Researcher: The target is L-dopachrome isomerase from Eubacteriales: MPFIHVRTSGKISAEQKQELKADFGKQIGLLPGKTEQWLMIQFEEGCGLYFQGNEDPCALLDISVYGGAGSEAYENLTRALSGDIEKVLGIPGNRIYVKYAETEYWGWNKENF

The starting binder is a nanobody: QVQLVESGGGLVQAGGSLRLSCAASGSEFRILDMGWYRQAPGKQRELVAVIIGSRITDYADSVEGRSTISSDNAKNTVYLQLSSLKPEDTAVYYCNANIYLLTRRRRFPYYWGQGTQVTVSS

Here is the predicted structure of the unmutated complex.
């Protein structure tokens, strides 16, 4: 039950969204128990984002996780997703934040897990 | 702390079946998900099946239609029924669980079993 919320100051084309969706789907298995079948992705483009006091291209990946993963799994996922954003959107890695929020409650189809 | 104990591995002929079990034990915990991974010699560990919240199941393509994961919540136990076994299913099978430790707020460690060997002969 992972949710990846991509926020960026730039535009994301339909082709870029498809490419990132495919890449994130392959990478989410770096978190134990997580698969693309249960992955939700939101692309939020054209955001008024400032980093280091300027509007140069930047992104925030805000990732929600049912349960948790170890620090190594998160390190590996951060590396992989940041690489995908850099490759597809051209945003340099030093302007990409990745943040994780863990929760013990997640609902689907009218019930919590 | 929590322990995962696996059982049910062994030697079986191609076309046969096996049932793997994984029991979680310890004090003051809640299971968030449990699953099975496998690792064949020279390969990376791969997901086989997972059950989340005792109701959501997911399967690797290689075992879909030939496997069933289920749980017995009263026993904190998860089962993997494998059928129509093939030589390529030969691997060490590992149980995995994501656990909420009720005495350690917002801590969701993963636990792994020691592994159980499944060998499928032709």
């Amino acid at each position: 039950m992972p949710f990846i919320h991509v926020r960026t100051s730039g535009k994301i084309s339909a082709e870029q969204k498809q490419e990132l969706k495919a890449d994130f789907g392959k990478q989410i298995g770096l978190l134990p128990g997580k698969t693309e079948q249960w992955l939700m992705i939101q692309f939020e483009e054209g955001c008024g984002l400032y980093f280091q006091g300027n509007e140069d291209p930047c992104a925030l990946l805000d990732i929600s996780v049912y349960g948790g993963a170890g620090s190594e799994a998160y390190e590996n996922l951060t590396r992989a997703l940041s690489g995908d954003i850099e490759k597809v959107l051209g945003i340099p890695g030093n302007r990409i934040y990745v943040k994780y929020a863990e929760t013990e409650y997640w609902g689907w189809n009218k019930e919590n897990f | 702390q929590v322990q995962l104990v696996e059982s049910g591995g062994g030697l079986v002929q191609a076309g046969g079946s096996l049932r793997l079990s994984c029991a979680a034990s310890g004090s003051e915990f809640r299971i968030l998900d449990m699953g099975w991974y496998r690792q064949a010699p020279g390969k990376q560990r791969e997901l086989v099946a997972v059950i989340i919240g005792s109701r959501i199941t997911d399967y690797a393509d290689s075992v879909e239609g030939r496997s069933t994961i289920s749980s017995d919540n009263a026993k904190n136990t998860v089962y993997l029924q494998l059928s129509s076994l093939k030589p390529e299913d030969t691997a060490v099978y590992y149980c995995n669980a994501n656990i909420y430790l009720l005495t350690r707020r917002r801590r969701f460690p993963y636990y792994w079993g020691q592994g159980t060997q499944v060998t499928v002969s032709s």

How does it sit?

Modeller: Every structure and binding outcome here is computed, not measured. Numbering runs sequentially along each chain, without an antibody scheme.

The nanobody mostly meets loops. In CDR3, F108 lies across the target's G67, G68 and E102 to E104. In CDR2, I52 and I56 cover a hydrophobic patch around target M1 and F113, R55 pairs with target E111, and D58 hydrogen-bonds to target T35. CDR1's R30 bonds to the target backbone at E104 and F113, and framework Y37 does so at G33.

Researcher: Binder L32, in CDR1, rests against target Y66. Does L32W give better predicted affinity than the starting design has?

Modeller: No, far poorer predicted affinity. The variant finds no reliable placement, so there are no new contacts to read. Tryptophan may be too bulky here. The starting design remains our template, the best so far.

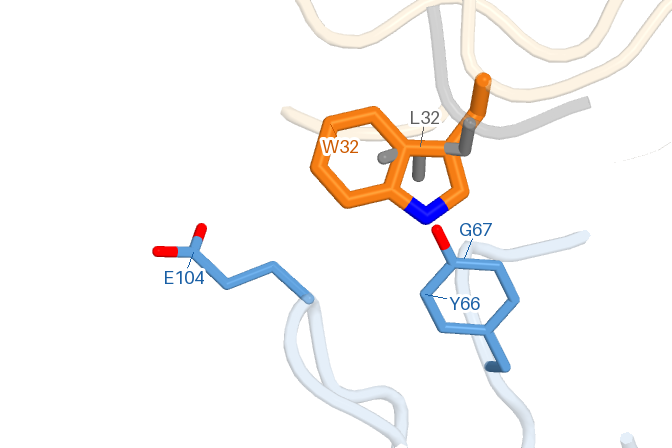
L32W beside target Y66, G67 and E104, with the old side chain gray, the new one orange and the target's residues blue. Dashes in these pictures mark polar contacts in a single prediction; the text goes by what most predictions agree on, which may be fewer bonds.

Researcher: Binder I56 touches target M1, W38, W108 and F113. Does I56F, with L32M beside target Y66, compromise recognition?

Modeller: No, predicted recognition improves, and both mutations enter the template. M32 keeps Y66 and reaches target G67 and E104, while F56 concentrates on W108 and F113. A flexible methionine may follow the surface better, and phenylalanine may suit its aromatic neighbours, but their contributions can't be separated.

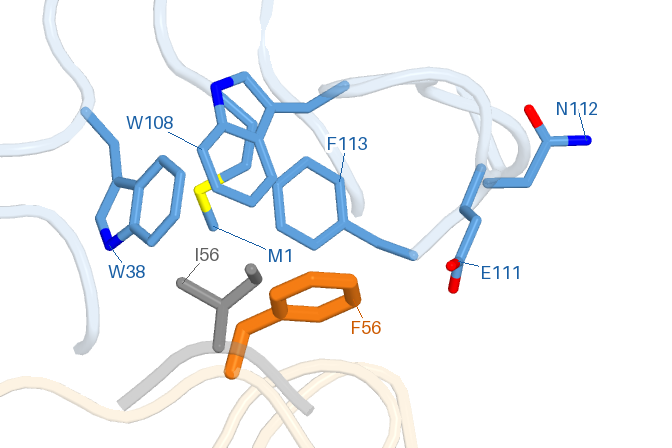
I56F among target M1, W38, W108 and F113.

Researcher: In CDR3, Y110 leans on target P32 and A69. Is Y110S a help, a hindrance, or neither?

Modeller: Neither, really, in the prediction, so the template keeps tyrosine. Serine retains A69 and gives up P32, which suggests that the ring adds little overall in this setting.

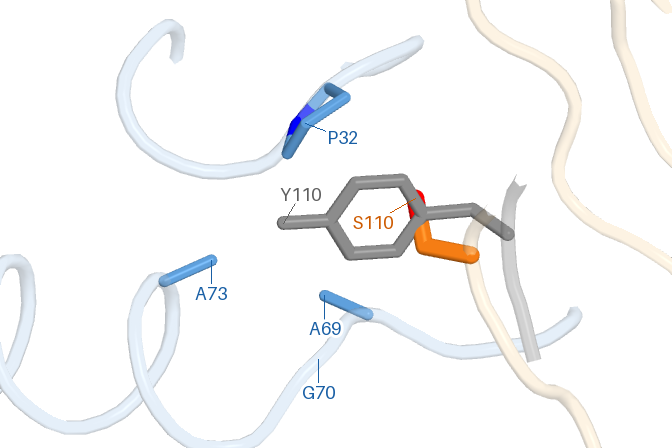
Y110S near target P32, A69 and G70.

Researcher: Binder I52 contacts target M1, Y66 and F113, R55 engages E111 and N112, Y100 meets E104, and Y110 covers P32 and A69. Does combining I52P, R55H, Y100L and Y110D reduce predicted affinity?

Modeller: Yes, predicted affinity falls sharply, and the template stands. No dependable complex emerges. Proline could distort CDR2, and histidine could weaken the pairing with E111, but no single mutation can be blamed.

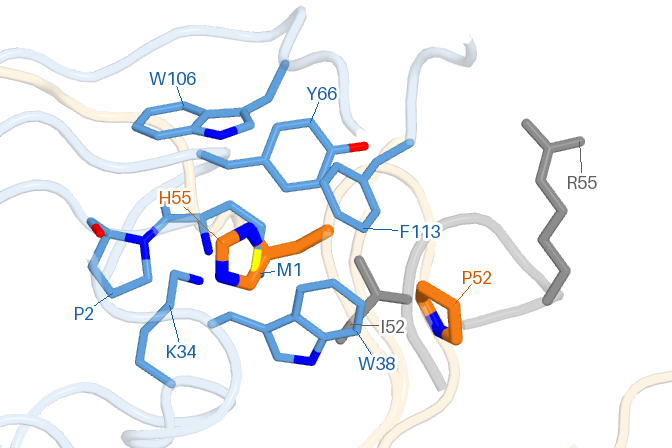
I52P and R55H laid onto the earlier design's pose, near target M1, W38, Y66 and F113.

Researcher: Take I52N, R55K and Y110S at those same contacts, plus P109Y at a CDR3 position with no steady partner. Does this variant have better modelled affinity than the template?

Modeller: Yes, better modelled affinity, and all four carry forward. N52 keeps only target M1, K55 preserves the E111 salt bridge, S110 touches A69, and Y109 still lacks a steady partner. Binder N98 gains a hydrogen bond to the target's P32 backbone, and Y100 gains one to E104. Polar contacts may be settling better, though the credit belongs to the group.

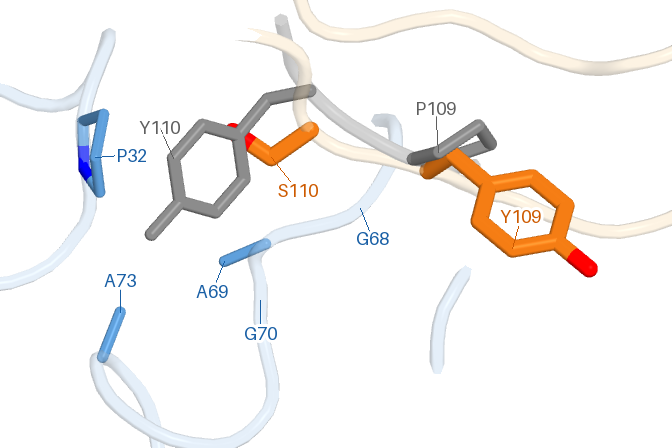
Y110S and P109Y with target P32, G68 and A69.

Researcher: Binder D58 now hydrogen-bonds to target T35, Q37 and W38, and F108 spans G67, G68 and E102 to E104. Do D58F and F108L together compromise recognition?

Modeller: Yes, predicted recognition is badly compromised, and neither is kept. F58 still touches T35 and Q37, but its side chain cannot make those bonds. L108 loses G68 and E104. Either loss could matter.

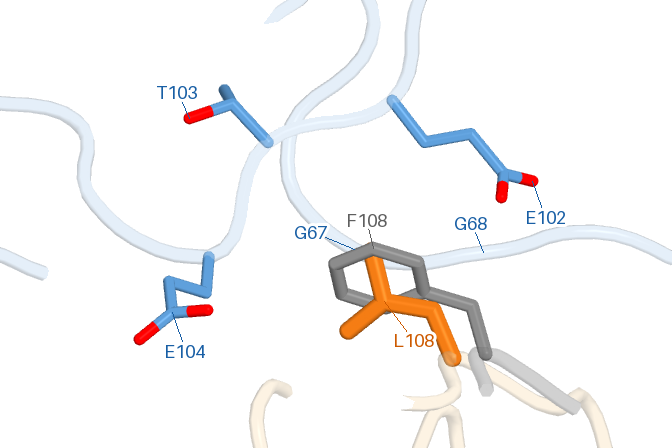
F108L against target G67, G68 and E102 to E104.

Researcher: Binder Y100 lies against target E104 and hydrogen-bonds to it. What is your verdict on Y100L alone?

Modeller: A large predicted hindrance on this template, so tyrosine stays. Losing the hydroxyl's bond might contribute, but without a trustworthy pose the contacts can't explain the drop.

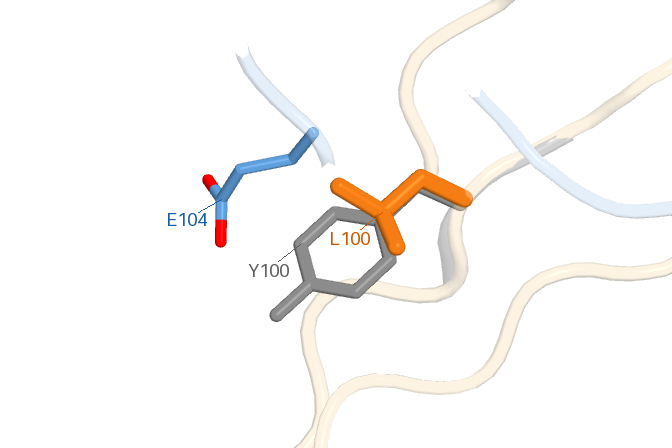
Y100L laid onto the earlier design's pose, beside target E104.

Researcher: In CDR1, D33 forms a salt bridge with target K34. Does D33S reduce computed affinity?

Modeller: No, it raises computed affinity and joins the template. Serine only grazes target G33, but binder N52 gains a hydrogen bond to that residue's backbone. Perhaps stripping water from the aspartate costs more than its salt bridge repays, or the smaller residue lets its neighbours settle.

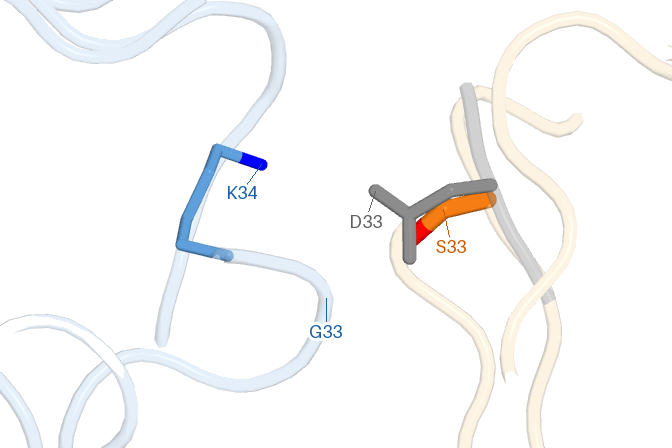
D33S next to target G33 and K34.

Researcher: With S33 just brushing target G33, does S33T give better predicted affinity?

Modeller: No, about equal predicted affinity, so serine stays. Threonine skims target M1, G33, K34 and Y66, while binder N52 trades its G33 bond for contact with F113. Either small hydroxyl residue seems acceptable, and that bond looks dispensable.

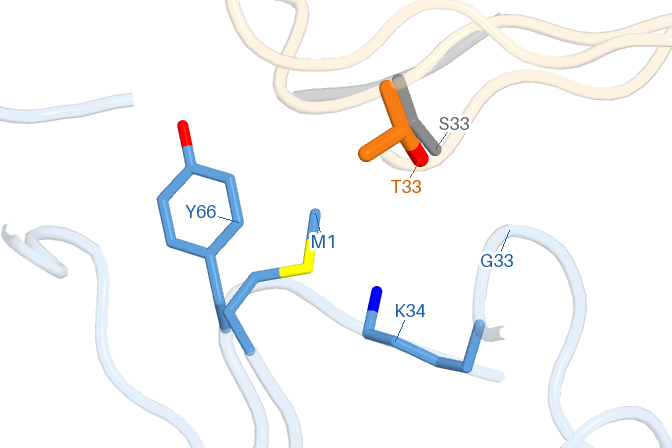
S33T among target M1, G33, K34 and Y66.

Researcher: Binder Y100 bonds to target E104, and S110 touches A69. Do Y100K and S110F compromise recognition?

Modeller: Yes, modelled recognition suffers greatly, and the template is unchanged. K100 makes a salt bridge with E104, and F110 shifts to target P32, but binder N98 loses its P32 bond and N52 its G33 bond. The ring may disturb the fit there, although lysine could share the blame.

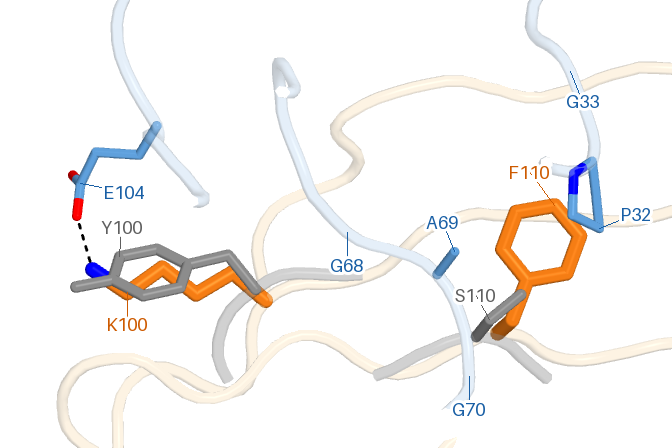
S110F and Y100K with target P32, G33, A69 and E104.

Researcher: Binder M32 lies along target Y66, G67 and E104. Would M32Y help, hinder, or do neither?

Modeller: It is predicted to hinder severely, so methionine stays. Tyrosine bonds to the target's G68 backbone but leaves E104. Binder N98 loses its bonds to P32 and G68, and N52 its bond to G33. As with tryptophan, a large rigid ring seems to fit poorly.

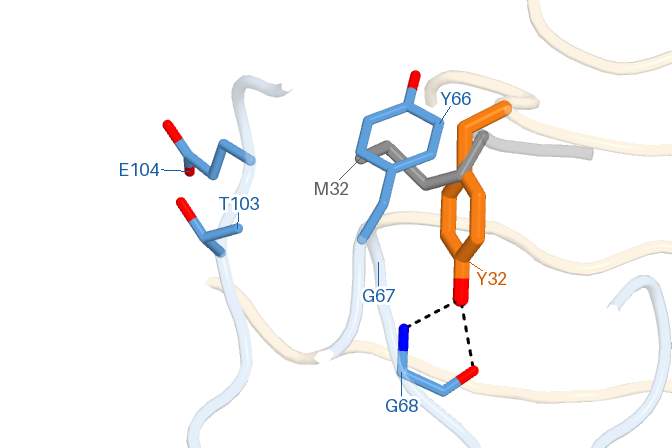
M32Y beside target Y66, G67, G68 and E104.

Researcher: Binder D58 touches target T35 and bonds to W38, while F108 still covers G67, G68 and E102 to E104. Do D58T and F108W reduce expected affinity?

Modeller: Yes, expected affinity drops steeply, and both are discarded. The variant has no convincing bound arrangement. Threonine removes a charge and tryptophan adds bulk, so either might be responsible.

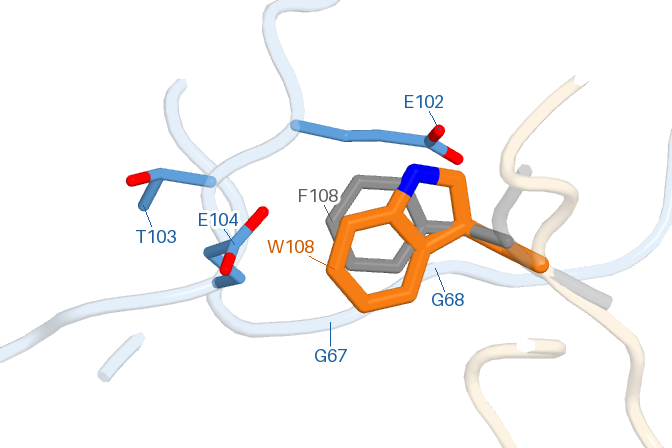
F108W with target G67, G68 and E102 to E104.

Researcher: Binder S110 sits against target A69. Does restoring tyrosine with S110Y give better predicted affinity?

Modeller: No, far poorer predicted affinity, so serine remains. Tyrosine regains target P32, but the backbone bonds from binder N98 to P32 and N52 to G33 disappear. The earlier template, where this exchange makes little difference, has neither bond. The ring may therefore be incompatible with the newer arrangement.

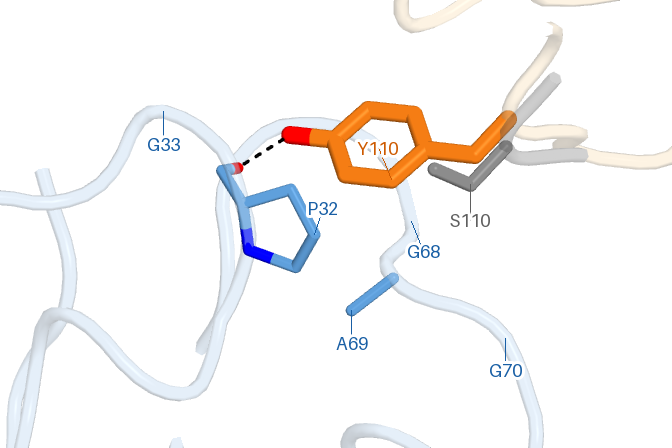
S110Y near target P32, G33 and A69.

Researcher: Does F108D alone, replacing the ring over target G67, G68 and E102 to E104, compromise recognition?

Modeller: Yes, predicted recognition is heavily compromised, with no credible placement, and phenylalanine stays. Glycines expose backbone on which a flat ring can lie. Aspartate probably forfeits that packing while bringing negative charge close to the glutamates.

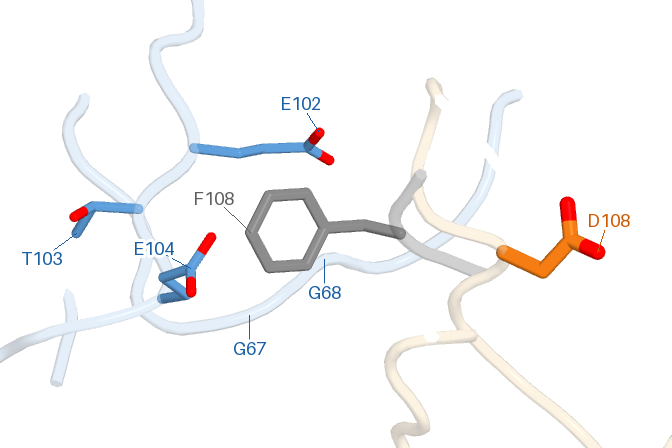
F108D facing target G67, G68, E102 and E104.

Researcher: Binder S54 and R104 have no steady partners, Y100 meets target E104, and S110 meets A69. What is your verdict on S54K, Y100L, R104G and S110D together?

Modeller: Neither help nor hindrance, as modelled, so the template holds. L100 touches E104, which gains a salt bridge from binder R106. K54 grazes target F113, and G104 makes no lasting contact. D110 moves onto target P32, and binder N98 loses its bond there. Gains and losses may be cancelling.

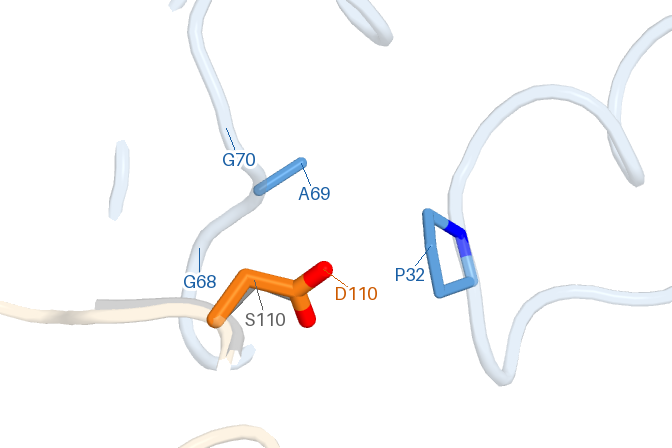
S110D beside target P32, G68 and A69.

Researcher: Binder M32 and F108 both touch target G67 and E104, with M32 also on Y66. Do M32N and F108W reduce computed affinity?

Modeller: Yes, computed affinity is much lower, and neither carries forward. N32 hydrogen-bonds to Y66 but loses G67 and E104, and W108 loses target T103. Backbone bonds from binder R30 to E104, N52 to G33 and N98 to G68 also go, suggesting that the pair unsettles the wider interface.

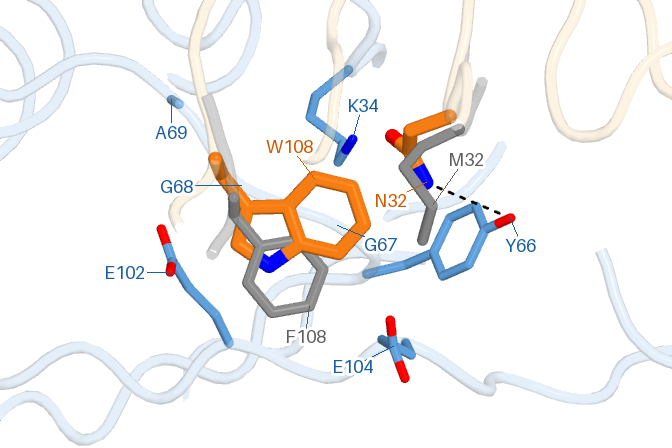
F108W and M32N among target Y66, G67, G68, E102 and E104.

Researcher: Binder Y100 still touches and bonds to target E104. Does Y100L alone give better predicted affinity than the present template has?

Modeller: Yes, better predicted affinity, and leucine is adopted. It stays against E104, while binder R106 forms a salt bridge to that glutamate, perhaps using room the tyrosine vacates. The template on which this mutation fares so badly differs only in having D33 instead of S33. Its effect thus depends on position 33, though the contacts don't show why.

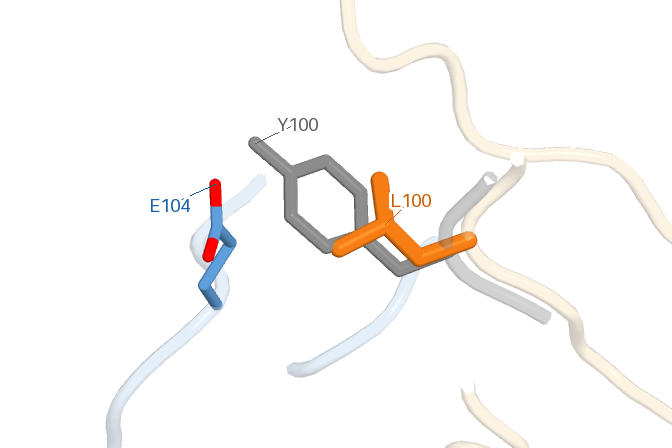
Y100L against target E104.

Researcher: In CDR2, S54 has no steady contact with the target. Does S54K compromise recognition?

Modeller: No, predicted recognition is essentially unaffected, and serine stays. Lysine only brushes target F113, so it probably remains mostly in solvent.

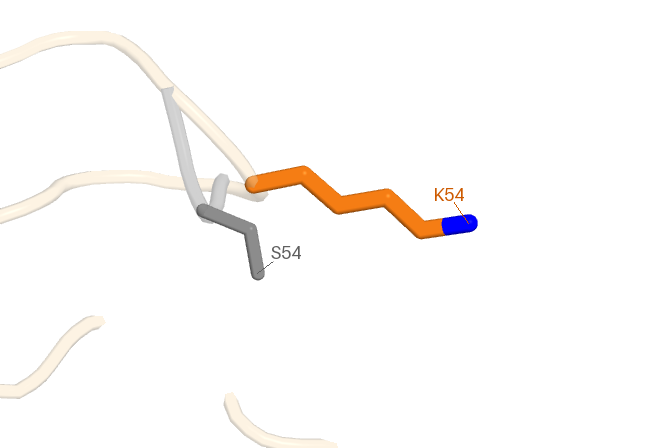
S54K, with no target residue close enough to be drawn.

Researcher: Which design comes out best overall?

Modeller: The one carrying L32M, D33S, I52N, R55K, I56F, Y100L, P109Y and Y110S. It is predicted to bind far better than the start, with a confidently modelled interface.

Its sequence is: QVQLVESGGGLVQAGGSLRLSCAASGSEFRIMSMGWYRQAPGKQRELVAVINGSKFTDYADSVEGRSTISSDNAKNTVYLQLSSLKPEDTAVYYCNANILLLTRRRRFYSYWGQGTQVTVSS

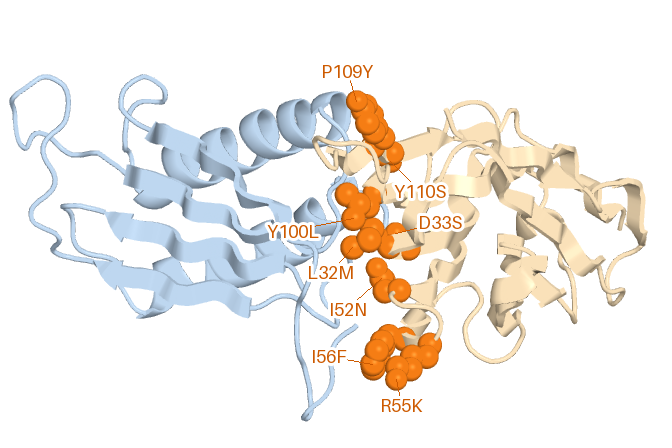
The whole final complex, with the target pale blue, the binder pale orange and the side chains that differ from the start as orange spheres.

Researcher: What does this target want from a binder?

Modeller: The predictions favor phenylalanine at binder position 108, over target G67, G68 and E102 to E104, with flexible methionine at 32 beside it. Large rings at 32 fare badly. So does every variant replacing F108, although only aspartate is tested alone.

In CDR2, they favor an aromatic F56 against target W108 and F113, a positive residue at 55 for E111, a polar N52 near M1 and G33, and D58 bonding to T35 and W38. The evidence for each comes from combined mutations.

They also favor a small, uncharged hydroxyl residue at binder position 33. With serine there, leucine is preferred at 100, leaving R106 to pair with target E104. In that arrangement, keep 110 small and avoid rings, which appear to disturb binder N98's hold on the target backbone. A new salt bridge or hydrogen bond is no assurance of better predicted binding, so judge each side chain by what its neighbours keep or lose.